The binder covered a surface of strands and loops on a DUF7734 domain-containing protein from Synechococcus elongatus, where aromatic and aliphatic side chains lay among charged ones. Every structure and binding outcome described here was computed, not measured.

Target sequence: MTLPIHQLEQYSLRHRDWVLRVLAEDQGKAVELLVFRGFSSSLTQPTDFDPDVPVLPASATIQSVQRFRSPYNAEQPLAPPQTWADFAAALEAE

The starting binder, a 90-residue minibinder, served as the first working design: GEEELEEFLELMGESLDELEELVDEAEAAGETSIEALYERGERRVTNRKAKAYFSIFLRALRKSRGKIKEGEIAARIKLLIERYRRRRNQ

A model of the two together, with the target as the first chain:
Amino acid sequence: MTLPIHQLEQYSLRHRDWVLRVLAEDQGKAVELLVFRGFSSSLTQPTDFDPDVPVLPASATIQSVQRFRSPYNAEQPLAPPQTWADFAAALEAE
Amino acid sequence: GEEELEEFLELMGESLDELEELVDEAEAAGETSIEALYERGERRVTNRKAKAYFSIFLRALRKSRGKIKEGEIAARIKLLIERYRRRRNQ
Repeated sequence: MTLPIHQLEQYSLRHRDWVLRVLAEDQGKAVELLVFRGFSSSLTQPTDFDPDVPVLPASATIQSVQRFRSPYNAEQPLAPPQTWADFAAALEAE
Repeated sequence: GEEELEEFLELMGESLDELEELVDEAEAAGETSIEALYERGERRVTNRKAKAYFSIFLRALRKSRGKIKEGEIAARIKLLIERYRRRRNQ
């Protein structure tokens, strides 16, 4: 329960009308995810179907998080992307 | 709960018809486990947004499915779609 992706999933439960777009890197490969209401799915690769398997492994690095209102429209973000460090700090303040 | 699953359907918009078509195709093929539906969606769906929403919905369904027999999964999905559509037309 300490993985960054799990933190983002929990955050999405507190903001149920938001979709989070997450950019990450896993073993040199770019990964893009959507996070909504406690669940995540990859836009760039197959997602393990088991909901208890994290979509993003601990070896991956989250680069940025960007908020959108549901339904997701890539052209209408609520805010610019934030680095993971800035976003994580904001999570702790909430 | 089933109410939580219906909330995921709200996201799909136009993609909801595509989910229903995918389920119909899977029934015709006799391949209606949640895993088979997931694999069909990964293979057949080209819209990245729709694919992500299908994946999210199916993962939520799997987490909640402890009381649904595999032979009843397609019918359950269609029932959830029908309930969602009825609620939106009130």

## A60E

The binder bearing A60E was predicted to underperform the working design. A60, in the binder's fourth helix, had rested against target F39. The mutant could not be placed reliably on the target, but a larger, charged side chain plausibly suited this aromatic neighbour poorly.

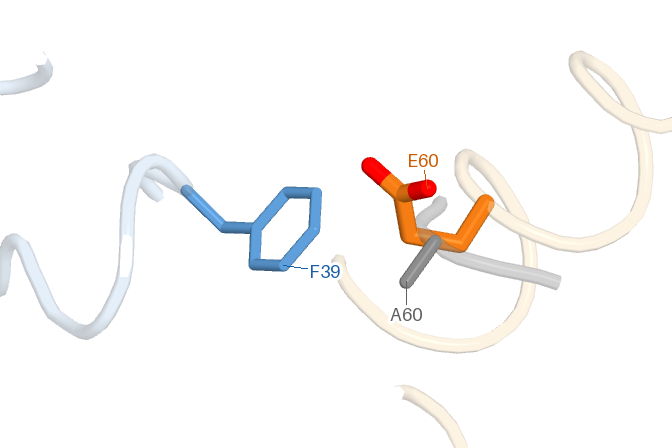
A60E beside target F39, with the old side chain in gray, the new one in orange and target residues in blue. Each close-up shows one of several predicted models, with close polar atoms joined by dashes; the text counts only contacts that most of the models share.

## R48L and L58I

Carrying R48L and L58I, the modelled complex appeared about as stable as the working design, which was retained. In the fourth helix, R48 had formed a salt bridge with target E32 and a hydrogen bond to the backbone of target L43, while L58 lay against target F49. Leucine could supply neither polar interaction, and with the mutant's placement uncertain, the tie went unexplained.

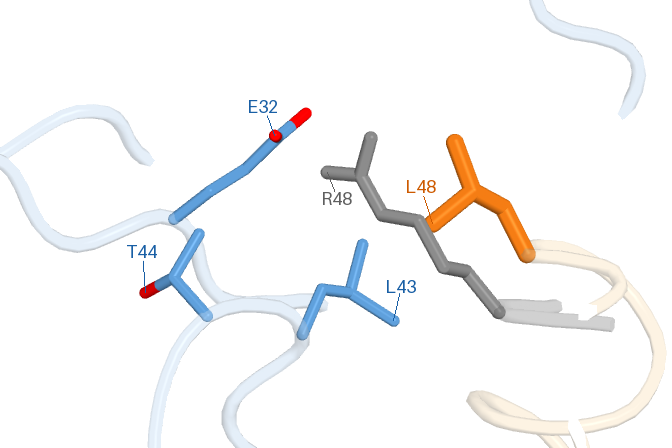
R48L with target E32, L43 and T44.

## E7L and A52R

Put simply, E7L with A52R was predicted to make the binder stick less tightly. E7, in the first helix, had paired with target R37, and A52, in the fourth, had nestled against target L43. No dependable binding geometry emerged. Either the removed negative charge or the bulky arginine could have been responsible.

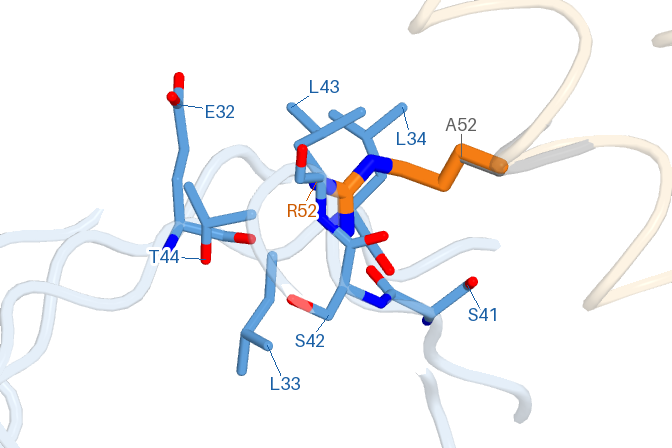
A52R, overlaid on the earlier design's pose, with target E32, L34 and S41 to T44.

## E35M and R59Y

E35M with R59Y probably impaired binding, according to the prediction. E35, in the third helix, had touched target F49. R59, in the fourth, had contacted target F39 and F49 and hydrogen-bonded to the backbone of target S40 and D48. Tyrosine seemed unlikely to reproduce those bonds, although the mutant's position was unresolved and neither replacement was tested alone.

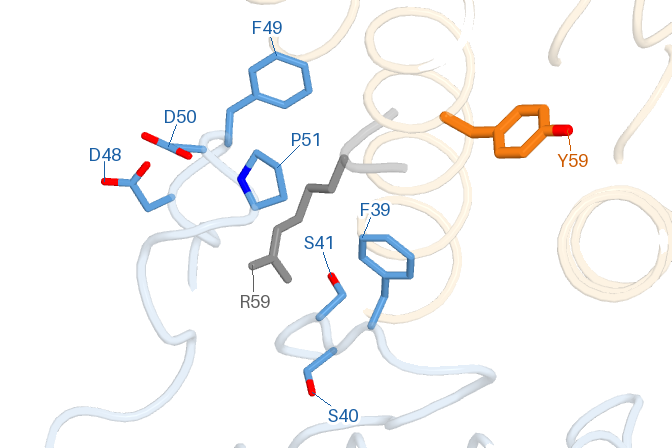
R59Y, overlaid on the earlier design's pose, with target F39 to S41 and D48 to P51.

## A52L and K63L

In the computational screen, A52L with K63L was predicted to weaken binding. Binder A52 had met target L43, and K63, further along the same helix, target F39. Although leucine generally suits such hydrophobic partners, no reliable arrangement was found. Crowding at position 52 was one possible cause, inseparable from the loss of the lysine.

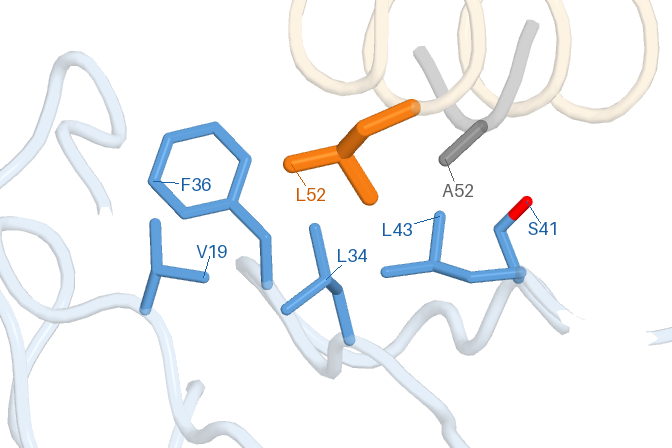
A52L with target V19, L34, F36, S41 and L43.

## K49Y and A52D

When the binder was modified through K49Y and A52D, its predicted affinity fell. K49, in the fourth helix, had lain against target Y72 and hydrogen-bonded to its backbone. The new contacts could not be established. Losing that bond or placing a charge beside target L43 might each have been costly.

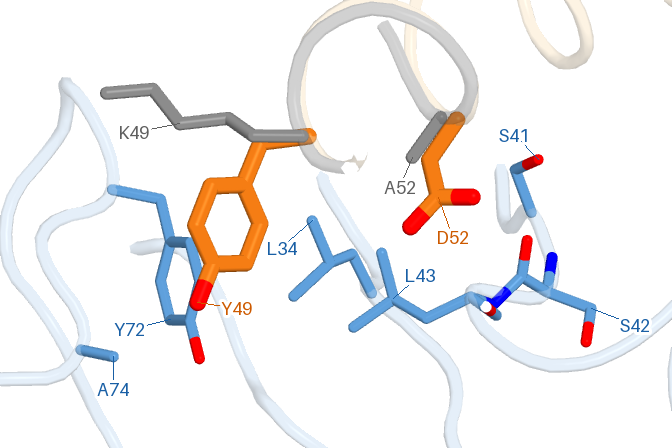
K49Y and A52D, overlaid on the earlier design's pose, with target residues including L34, S41, L43 and Y72.

## R62K

The binder bearing R62K was predicted to outperform the working design and succeeded it. In the fourth helix, arginine had contacted target F49, whereas lysine contacted both F49 and P51. Neighbouring binder K63 also gained a salt bridge with target D52. The slimmer side chain may have fitted this loop better while preserving the positive charge.

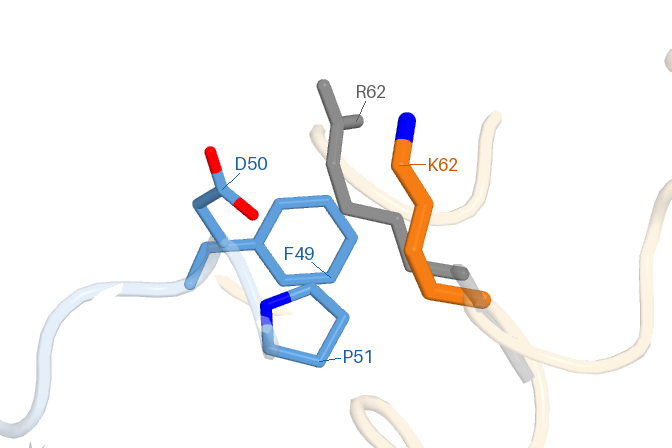
R62K with target F49, D50 and P51.

## E35I and A52P

Carrying E35I and A52P, the modelled complex appeared far less stable than the working design. Binder E35 had touched target F49, while A52 now only grazed target L34 and S41 to L43. The mutant had no trustworthy placement. Proline, lacking a backbone amide hydrogen, may have distorted the fourth helix, though a contribution from E35I could not be excluded.

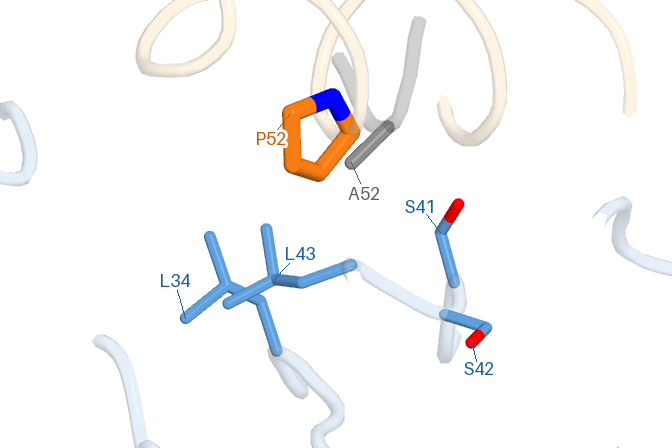
A52P with target L34, S41, S42 and L43.

## F8L

Put simply, F8L was predicted to leave the binder sticking much as before, and it was not adopted. In the first helix, phenylalanine had touched target F36, R37 and F39, and leucine kept F36 and R37. Binder R59 lost contact with target F39 but gained a hydrogen bond to the backbone of target V53. Such gains and losses may have balanced.

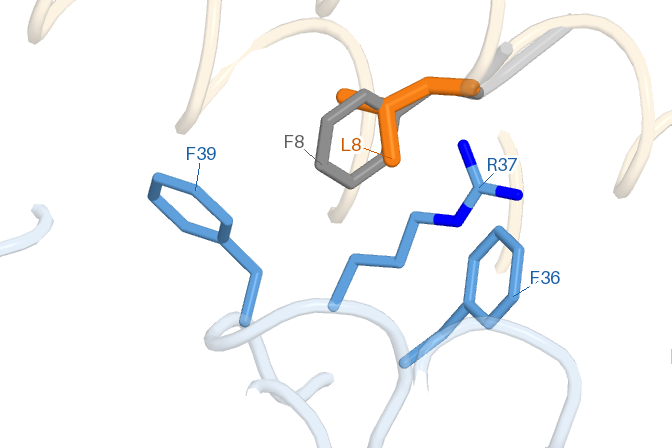
F8L with target F36, R37 and F39.

## L58Q

L58Q probably impaired binding severely, judging by the prediction. Binder L58 had only brushed target F49, and the mutant's contacts were indeterminate, so the interface did not explain so large an effect. Leucine may have supported the binder's own hydrophobic packing, a role open to the earlier isoleucine but less so to polar glutamine.

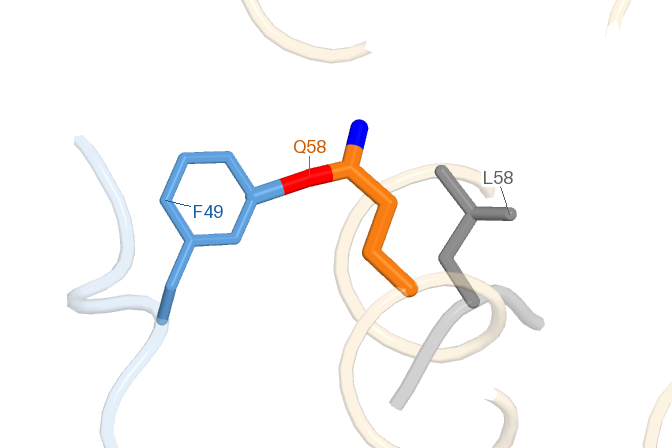
L58Q beside target F49.

## Y38H

In the computational screen, Y38H was predicted to strengthen binding greatly, and the mutant became the working design. In the third helix, tyrosine had lain against target F49 and hydrogen-bonded to the backbone of target T47. Histidine kept the F49 contact, while binder E42 took over bonding to T47. Binder R48 regained its salt bridge with target E32 and binder L11 reached target P71, although binder F8 left target F36 and R37. A shorter ring may have let the binder settle more favorably.

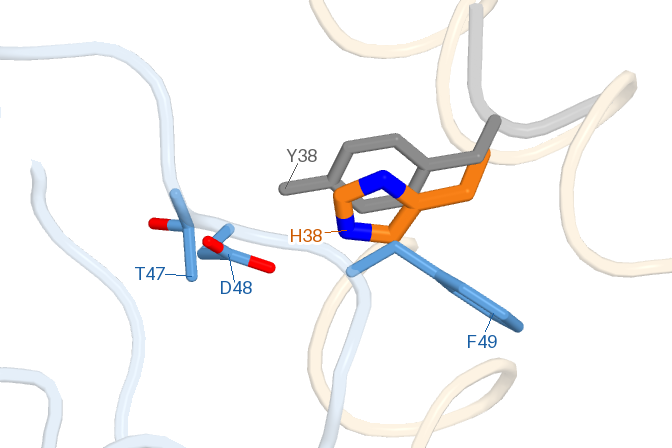
Y38H with target T47, D48 and F49.

## F8M

With the binder modified through F8M, its predicted affinity fell. Binder F8 had by now no persistent target contact. Methionine reached target R37, but binder L11 lost target P71 and binder Y53 lost target F36. Since leucine had been tolerated earlier, the cause was perhaps methionine's shape or flexibility rather than the missing ring.

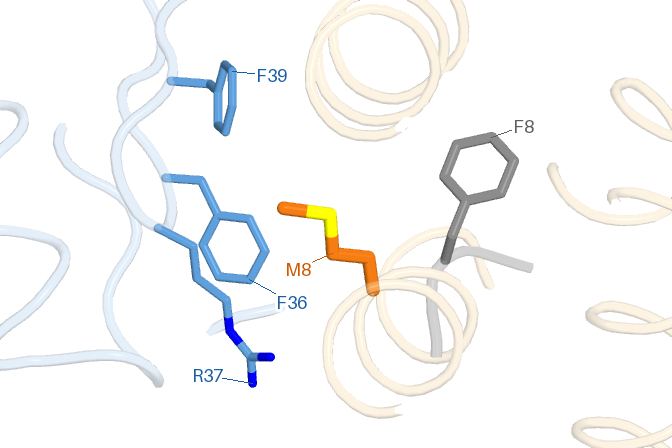
F8M with target F36, R37 and F39.

## E42Q

The binder bearing E42Q was predicted to perform like the working design, which stayed in place. At this third-helix position, both glutamate and glutamine hydrogen-bonded to the backbone of target T47. The bond therefore seemed to need a polar group but not a charge.

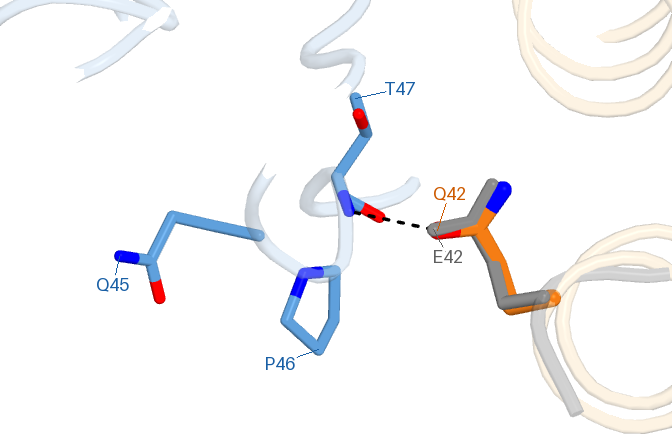
E42Q with target Q45, P46 and T47.

## E7G and K63R

Carrying E7G and K63R, the modelled complex appeared more stable than the working design, and both replacements were kept. Glycine gave up the salt bridge to target R37. Arginine retained the lysine's contact with target F39 and salt bridge to target D52, though not its contact with target P51. Binder E4 gained a salt bridge with target R16, and binder F8 returned to target F36 and R37, while binder K49 lost its hydrogen bond to target Y72. The first helix may have reseated, but neither replacement could be credited alone.

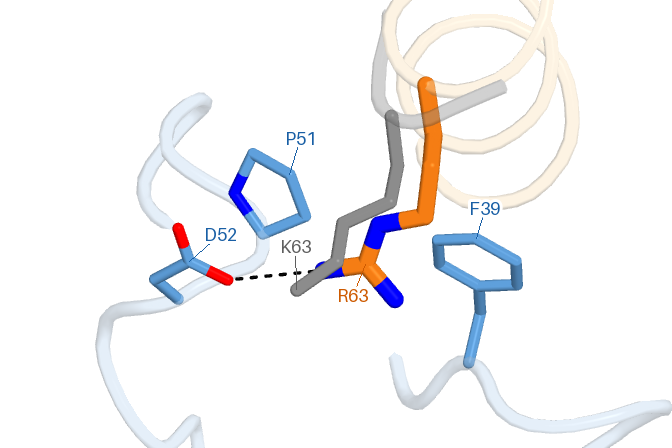
K63R with target F39, P51 and D52.

## L37I and Y53Q

Put simply, L37I with Y53Q was predicted to make the binder stick more tightly, and both were carried forward. Binder position 37, in the third helix, had no lasting target contact before or after. In the fourth helix, Y53 had leaned on target L34, whereas glutamine merely skimmed target S41 and Y72. Elsewhere, binder E10 paired with target R37, binder L11 met target V19, and binder S55 met target T47. Any benefit was thus probably indirect and could have come from either replacement.

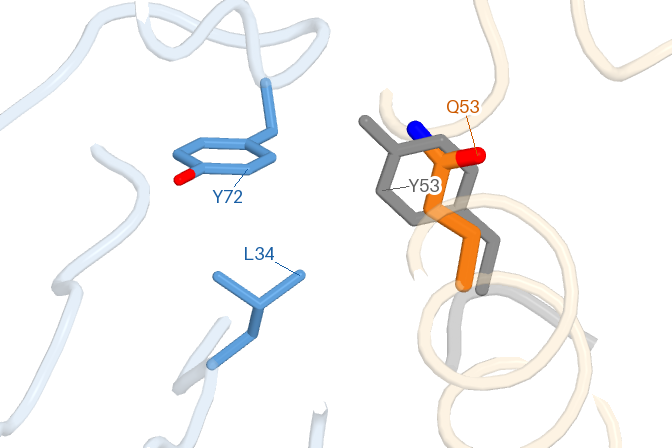
Y53Q with target L34 and Y72.

## H38F and I73V

H38F with I73V probably made no difference to predicted binding, and neither was kept. Histidine had contacted target F49, and phenylalanine extended this to target T47 and D48, but binder R48 lost its hydrogen bond to the backbone of target L43. Position 73, in the fifth helix, made no stable target contact with either side chain. Broader packing may have offset the lost bond.

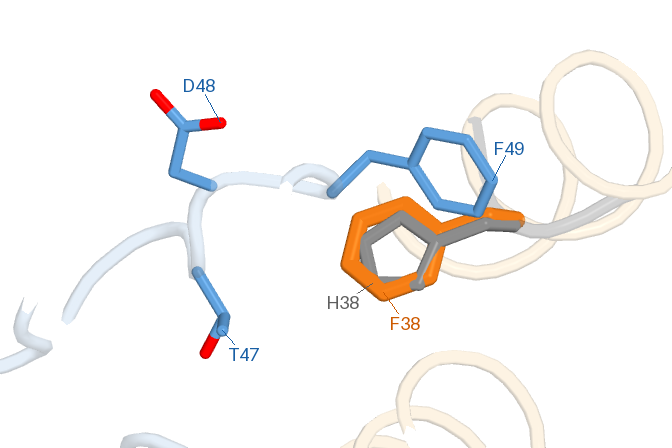
H38F with target T47, D48 and F49.

## The final design and the target's preferences

The best design overall carried E7G, L37I, Y38H, Y53Q, R62K and K63R. It was predicted to bind far better than the starting binder, with a confidently modelled interface.

Final sequence: GEEELEGFLELMGESLDELEELVDEAEAAGETSIEAIHERGERRVTNRKAKAQFSIFLRALKRSRGKIKEGEIAARIKLLIERYRRRRNQ

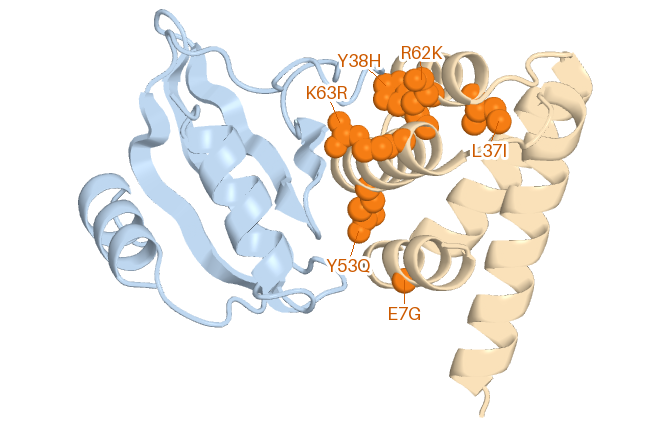
The whole final complex, with the target in pale blue, the binder in pale orange and side chains differing from the start as orange spheres.

The predictions favored a binder that covered the target's exposed phenylalanines. Binder I34, E35, H38 and K62 surrounded target F49, while binder F8, L11, I56, A60 and R63 covered target F36 and F39. Position 38 did best with histidine or, in a double mutant, phenylalanine, and position 62 with lysine rather than arginine. Position 8 accepted phenylalanine or leucine.

Polar contacts bordered this packing. Binder E4 and E10 paired with target R16 and R37, and binder R48 and R63 with target E32 and D52. Binder R59 hydrogen-bonded to the backbone of target S40, D48 and D50, and either glutamate or glutamine at position 42 bonded to that of target T47.

The predictions argued against glutamate at binder position 60, glutamine at 58 and methionine at 8. They also favored keeping R59 and a small alanine at 52, though more tentatively, because every replacement at those positions was accompanied by another.